# Nanobody mutants against the PRC barrel domain of Clostridium botulinum ribosome maturation factor RimM

Target: EADTHYVVDLVGCMVYDSDNVELGKIFDVISTPSNDVYWIKEPKQLLIPVLKDIVLDINIDNKKIVIKPVRQW

Starting nanobody (both chains numbered sequentially): QVQLQESGGGLVQPGGSLRLSCAASGRISDNYFSSWFRQAPGKEREFVAVAHFGIGKTFYADSVQGRFTVSRDDAKNTVYLQMNSLKPEDTAVYYCAIWDFPSPDTLRIYWGQGTQVTVSS

Modelled complex:
């Protein structure tokens, strides 16, 4: 069960893109029939589909998530 | 290929109402998020609302909560933004977007061209 992440551990993680631009903290995790979606509410709303080529790294211990820059999705 | 077309914008007095439509041409799956953004001249684009009708999740920006409502036509590829109690600060170009998840690991994002809403005496 490696790589399983609970919503309680994800909410509050800071999200950066791979160019080190800070995007905001995860406010909620939304489950859909095919993929989870991370929702950043502030400072600007962003829906982050939890796809292999978009969510690049998840570090729960450091509360840090790295994603692909939005312009490249 | 899906194209989105917004309509329903216009000039309205403060306190008035408008209903924006976002019509999709082409196939969108049963698993999508519909969102609305707006942009006033000289300002950054700002979030207005997002909905996933299939799972029953809807979220609104604090500035529009209680005044705006997102819905869809069950028989059509059309999403609506009902805007009530409009204020001058709601003046902006409104854009719809669809975030379509037709299968695992697949995302398709569609944007409309925008519709102008002006709230003025």
């Amino acid at each position: 069960e490696a790589d399983t992440h609970y919503v309680v551990d994800l909410v509050g993680c800071m999200v950066y893109d791979s160019d080190n631009v800070e995007l905001g903290k995860i406010f909620d995790v939304i489950s859909t029939p095919s993929n989870d979606v991370y929702w950043i509410k502030e400072p600007k709303q962003l829906l982050i589909p939890v796809l292999k080529d978009i969510v690049l790294d998840i570090n729960i211990d450091n509360k840090k998530i790295v994603i692909k820059p939005v312009r490249q999705w | 290929q899906v194209q989105l077309q917004e309509s329903g914008g216009g000039l309205v007095q403060p306190g008035g109402s408008l209903r924006l439509s976002c019509a999709a041409s082409g196939r969108i799956s049963d698993n999508y998020f519909s969102s609305w953004f707006r942009q006033a001249p000289g300002k950054e684009r700002e979030f207005v609302a997002v909905a996933h009708f299939g799972i029953g999740k809807t979220f609104y920006a604090d500035s529009v909560q209680g005044r705006f409502t997102v819905s869809r036509d069950d028989a059509k590829n059309t999403v609506y933004l009902q805007m009530n109690s409009l204020k001058p600060e709601d003046t902006a170009v409104y854009y719809c977007a669809i975030w379509d998840f037709p299968s695992p690991d697949t995302l398709r994002i569609y944007w409309g061209q925008g519709t102008q809403v002006t709230v003025s005496s």

Every structure and binding outcome below came from computational prediction rather than measurement.

## p.Asn31Leu

The CDR1 mutation p.Asn31Leu left predicted binding about level with the starting design, the initial baseline. Asn31 had hydrogen-bonded to target Thr32 and Ser34 and rested against Pro33. Leucine, which has no polar side-chain atoms, made no lasting contact, and the nanobody adopted a different pose. The neutral outcome therefore did not show that those bonds were dispensable in the original pose.

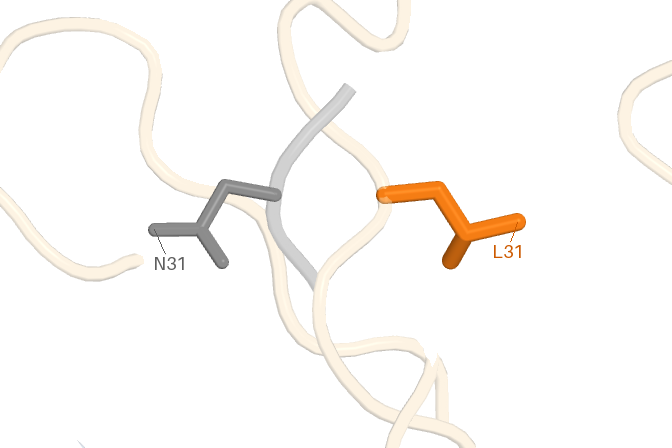
The p.Asn31Leu site with the old binder superposed on the new pose, the old side chain in gray and the new in orange, and no target residue (blue in close-ups) near enough to draw. The close-ups each come from a single predicted structure, whose polar contacts are dashed; the text counts only contacts that most of the models share.

## p.Asn31Gln

With p.Asn31Gln, binding was predicted to be severely impaired. The mutant could not be placed on the target with confidence. Glutamine carries the same amide as asparagine one methylene farther out, which may have spoiled its fit to the target's Thr32–Ser34 loop.

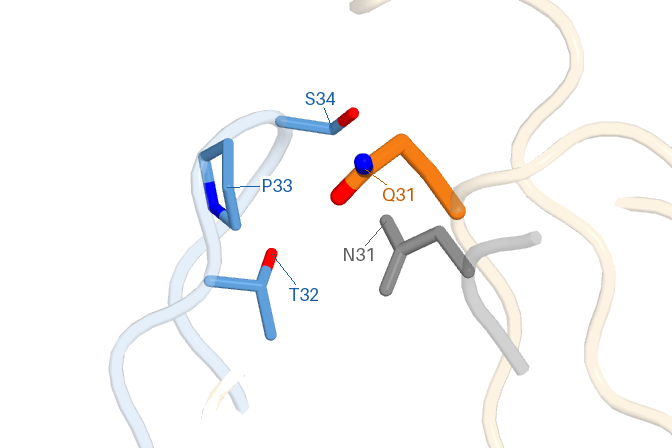
Close-up of p.Asn31Gln with target Thr32, Pro33 and Ser34.

## p.Lys57Trp

In CDR2, p.Lys57Trp was predicted to improve binding. The lysine had made no persistent contact, whereas tryptophan lay against target Ile30 and Trp39. Nanobody Phe59 gave up target Ile30 and reached Lys41. The broad indole ring probably helped by covering nonpolar strand surface that a flexible, charged side chain had left unused. This mutant became the baseline.

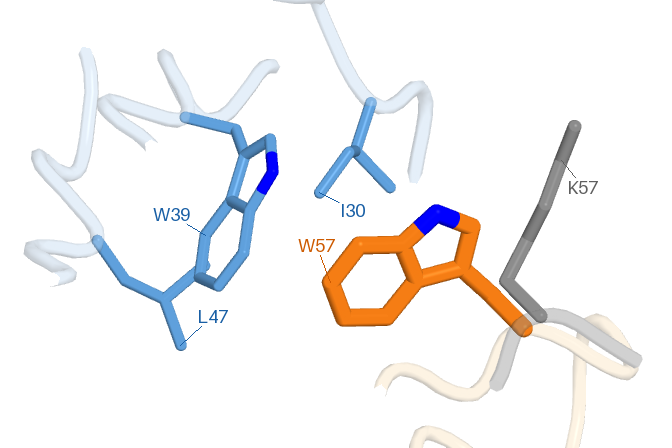
Close-up of p.Lys57Trp with target Ile30, Trp39 and Leu47.

## p.Asn31Ser

Predicted binding was essentially unchanged by p.Asn31Ser. Serine kept a hydrogen bond to target Ser34 but lost Thr32 and Pro33. Nanobody His52 and Ile55 now met target Thr32, and Phe101 met Ser34, possibly compensating for the smaller side chain. Asn31 was retained.

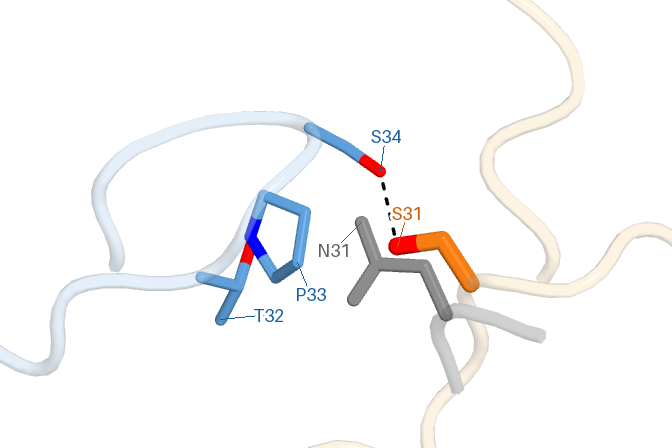
Close-up of p.Asn31Ser with target Thr32, Pro33 and Ser34.

## p.Phe101His

The CDR3 mutation p.Phe101His was predicted to impair binding greatly. Phenylalanine had contacted target Asn35 and Pro49; histidine kept Pro49, lost Asn35 and formed a backbone hydrogen bond to Ser34. Nanobody Leu107 also gained contact with target Pro49 and Trp73. Despite these additions, a polar ring may have been costly to bury in a largely nonpolar spot.

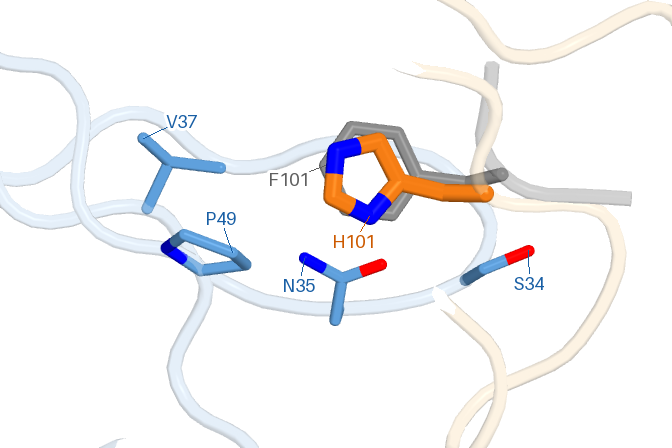
Close-up of p.Phe101His with target Ser34, Asn35, Val37 and Pro49.

## p.Ile55Val

An improvement in binding was predicted for p.Ile55Val in CDR2. Isoleucine had only grazed target Ile30, Ser31 and Pro33, and valine brushed these and Thr32. Nearby, nanobody Trp57 gained a hydrogen bond to target Asp28, and Phe59 reached Phe27. Removing one carbon may have let CDR2 settle more favorably, since valine's own contacts explained little. The mutation joined Trp57 in the baseline.

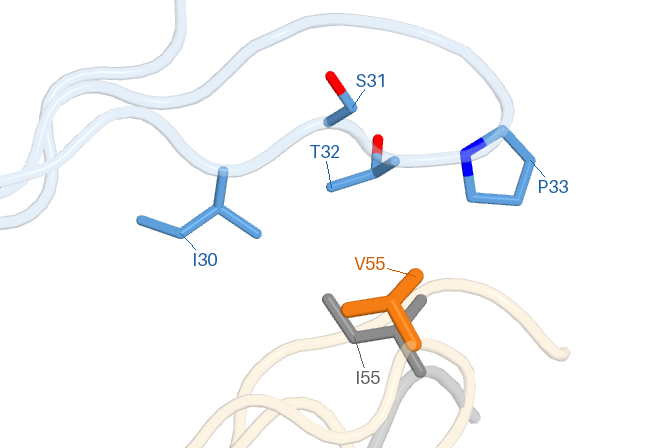
Close-up of p.Ile55Val with target Ile30, Ser31, Thr32 and Pro33.

## p.Phe33Met

In CDR1, p.Phe33Met was predicted to impair binding sharply. Phe33 had sat among target Ile30, Thr32, Val37 and Leu47, of which methionine held only Val37. Nanobody Val50 also parted from target Trp39, and Trp57 lost its bond to Asp28. A slender, flexible chain apparently could not fill the space of a flat ring, despite being hydrophobic.

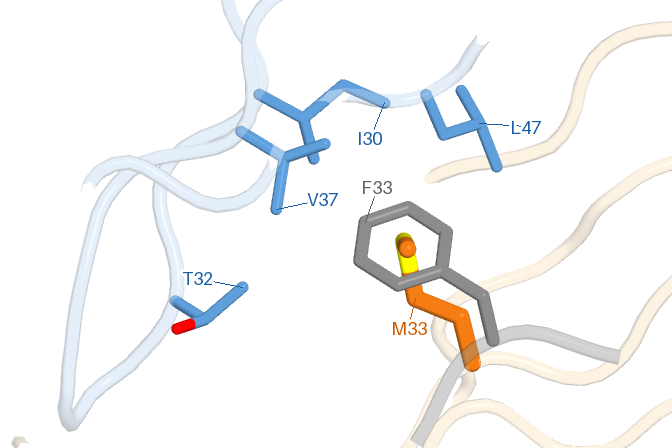
Close-up of p.Phe33Met with target Ile30, Thr32, Val37 and Leu47.

## p.Trp99Met

Binding was predicted to improve with p.Trp99Met in CDR3. Tryptophan had contacted target Leu47 and Trp73; methionine kept Trp73 and exchanged Leu47 for Pro49. Nanobody Trp57 took up target Leu47, Phe59 reached Gln45 and Ile109 reached Trp73. In return, nanobody Phe47 and Val50 left target Trp39, and the Trp57 bond to Asp28 disappeared. The smaller, more pliable side chain plausibly allowed a better overall fit. Met99 entered the baseline alongside Val55 and Trp57.

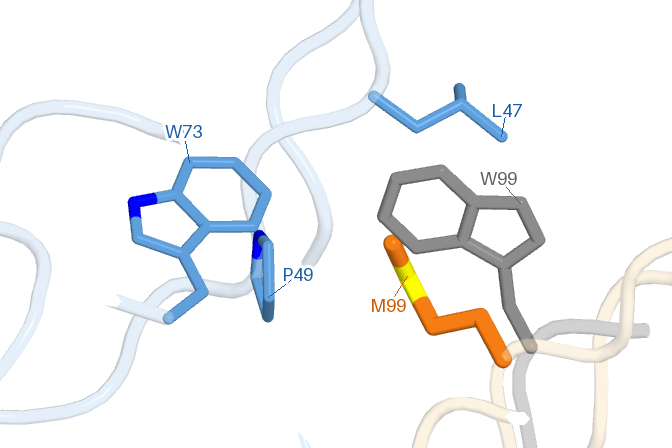
Close-up of p.Trp99Met with target Leu47, Pro49 and Trp73.

## p.Ser103Gly

The mutation p.Ser103Gly had no appreciable effect on predicted binding. Neither residue at this CDR3 position engaged the target consistently, so removing the side chain cost no contact. Ser103 stayed.

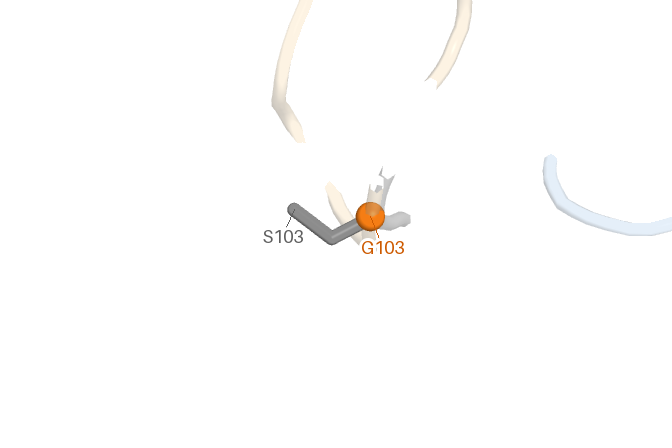
Close-up of p.Ser103Gly, with no target residue near enough to draw.

## p.Asn31Ile

Binding was predicted to suffer heavily from p.Asn31Ile. Isoleucine retained none of the asparagine's contacts with target Thr32, Pro33 and Ser34, and the pose shifted. Nanobody Met99 also lost target Trp73, and Phe101 lost Val37, so the disturbance extended into CDR3. Missing hydrogen bonds alone could not explain the result, because leucine had lacked them too, although on an earlier baseline and in another pose.

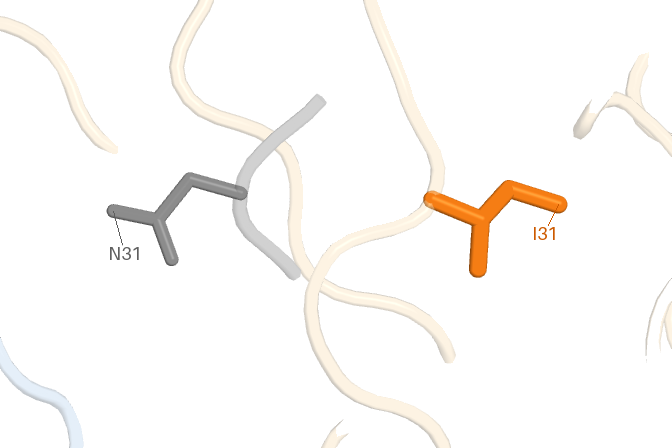
The p.Asn31Ile site with the old binder superposed on the new pose and no target residue near enough to draw.

## p.Phe59Pro

The p.Phe59Pro mutant was predicted to bind about as well as the baseline and was not adopted. Phe59 in CDR2 had spanned target Trp39, Lys41 and Gln45, whereas proline touched only Trp39. The contacts with the two polar loop residues thus seemed to contribute little.

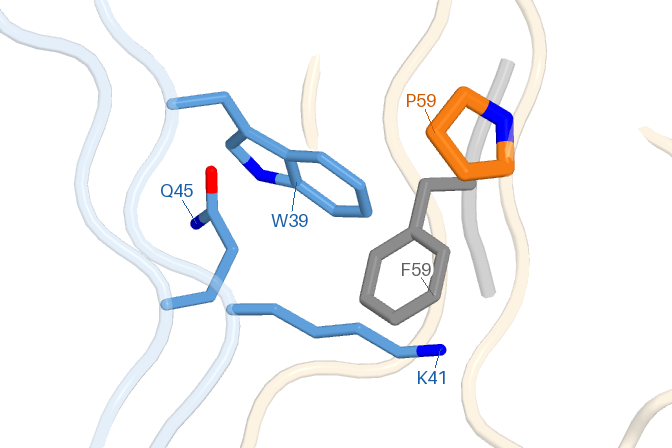
Close-up of p.Phe59Pro with target Trp39, Lys41 and Gln45.

## p.Leu107Asn

In CDR3, p.Leu107Asn was predicted to impair binding. Leucine had rested on target Pro49, while asparagine lay against Leu51 instead. Nanobody Met99 and Ile109 both lost target Trp73, and Phe59 lost Gln45. An amide was probably a poor partner for this nonpolar patch and loosened the packing around it.

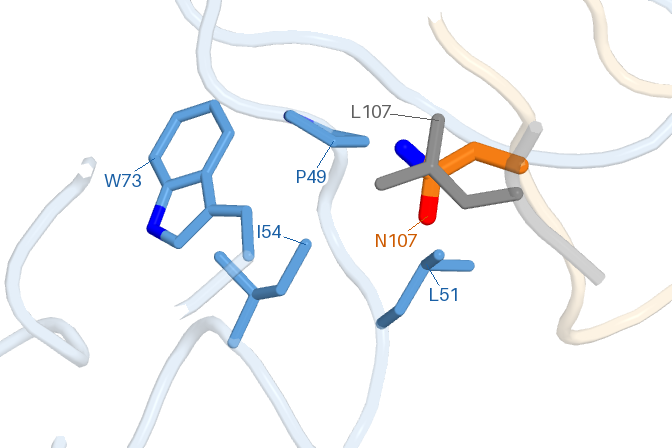
Close-up of p.Leu107Asn with target Pro49, Leu51, Ile54 and Trp73.

## p.Phe101Leu

Little change in binding was predicted for p.Phe101Leu, and the baseline kept Phe101. Leucine preserved the contact with target Pro49, lost Asn35 and Val37, and made a backbone hydrogen bond to Ser34. Nanobody Pro104 gained a backbone hydrogen bond to target Asn35, while the salt bridge from framework Glu44 to target Lys44 disappeared. Histidine had made the same direct contacts and fared much worse, suggesting that nonpolar character mattered more here than aromaticity.

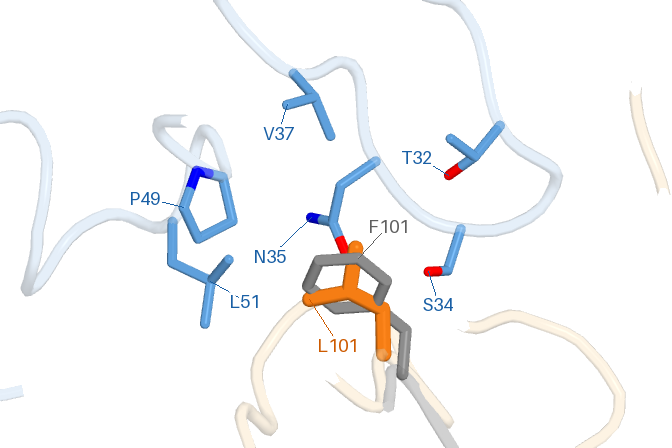
Close-up of p.Phe101Leu with target Thr32, Ser34, Asn35, Val37, Pro49 and Leu51.

## p.Phe59Trp

Predicted binding held roughly steady with p.Phe59Trp. The larger ring kept target Trp39 and Lys41 but not Gln45. Together with the proline mutant, this suggested a permissive position where several side chains could supply the Trp39 contact. Phe59 remained in place.

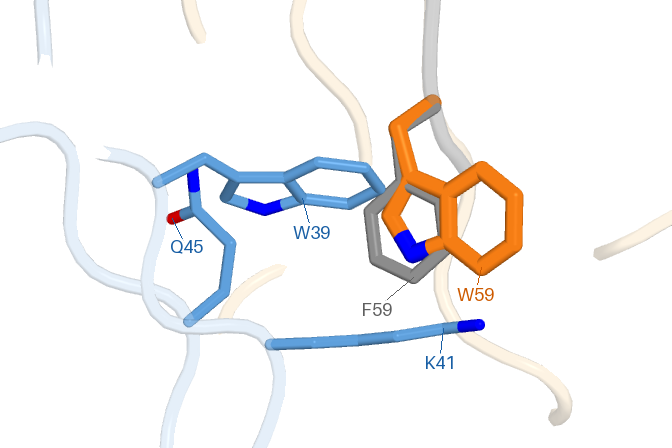
Close-up of p.Phe59Trp with target Trp39, Lys41 and Gln45.

## p.Phe33Val

The mutation p.Phe33Val was predicted to impair binding. Valine reached target Leu47 but not Ile30, Thr32 or Val37. Nanobody Phe47 and Val50 regained target Trp39, and Val50 added Leu47, but Trp57 lost Leu47, Phe59 lost Gln45 and Met99 lost Trp73. As with methionine, a smaller hydrophobic residue seemed unable to bridge the surface covered by the phenyl ring.

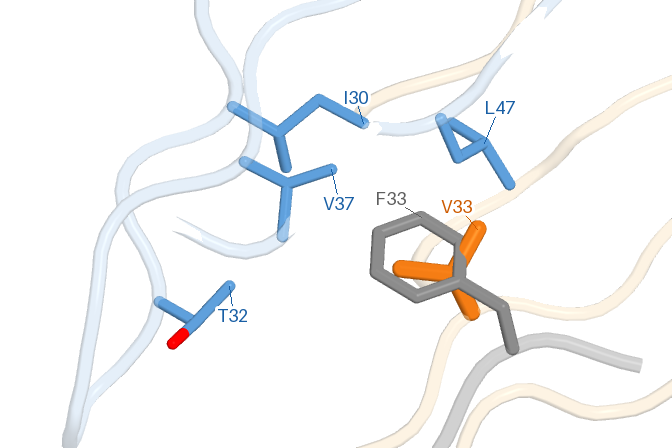
Close-up of p.Phe33Val with target Ile30, Thr32, Val37 and Leu47.

## p.Pro104Ser

In CDR3, p.Pro104Ser was predicted to be neutral for binding and was not carried forward. Proline had only skimmed target Ser34, and serine lightly touched Ser34 and Leu51, consistent with a position at the margin of the interface.

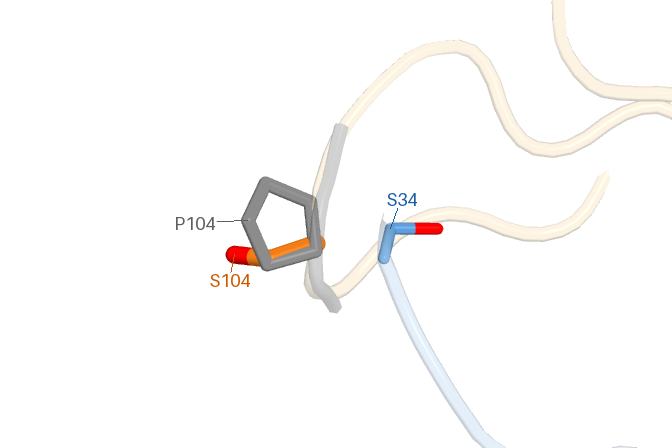
Close-up of p.Pro104Ser with target Ser34.

## p.Phe101Tyr

A large impairment of binding was predicted for p.Phe101Tyr. Tyrosine kept the contacts with target Asn35, Val37 and Pro49, although nanobody Met99 lost target Trp73. The contacts did not account for the size of the effect. The added hydroxyl may have been hard to accommodate, in keeping with the poor result for histidine and the tolerance of leucine.

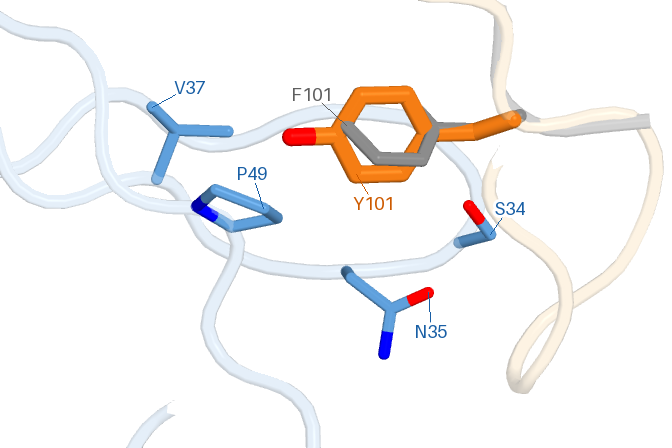
Close-up of p.Phe101Tyr with target Ser34, Asn35, Val37 and Pro49.

## Final design and target preferences

The best design carried p.Ile55Val, p.Lys57Trp and p.Trp99Met. It had a confidently modelled interface and was predicted to bind far better than the starting nanobody.

Final sequence: QVQLQESGGGLVQPGGSLRLSCAASGRISDNYFSSWFRQAPGKEREFVAVAHFGVGWTFYADSVQGRFTVSRDDAKNTVYLQMNSLKPEDTAVYYCAIMDFPSPDTLRIYWGQGTQVTVSS

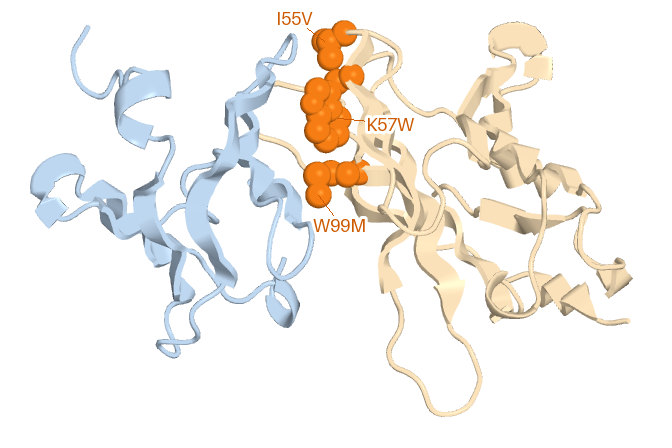
The final complex, with the target in pale blue, the nanobody in pale orange and the side chains that differ from the start as orange spheres.

The predictions favored broad nonpolar coverage of the target's strands. Nanobody Phe33 spanned target Ile30, Thr32, Val37 and Leu47, and Trp57 covered Ile30, Trp39 and Leu47. Beside them, the smaller valine was preferred to isoleucine at nanobody position 55. In CDR3, the predictions favored flexible methionine over tryptophan at 99, phenylalanine or leucine at 101, and leucine at 107. All three positions met target Pro49, while Met99 and Ile109 shared target Trp73.

At the target's Thr32–Ser34 loop, a short hydrogen-bonding residue, asparagine or serine, suited nanobody position 31; leucine broke even only in a different pose. Nanobody positions 59, 103 and 104 tolerated the changes tried. Framework Glu44 and Phe47 contacted target Lys44 and Gln45, respectively, but were never mutated. The predictions argued against glutamine or isoleucine at nanobody position 31, smaller replacements for Phe33, and polar groups at 101 or 107.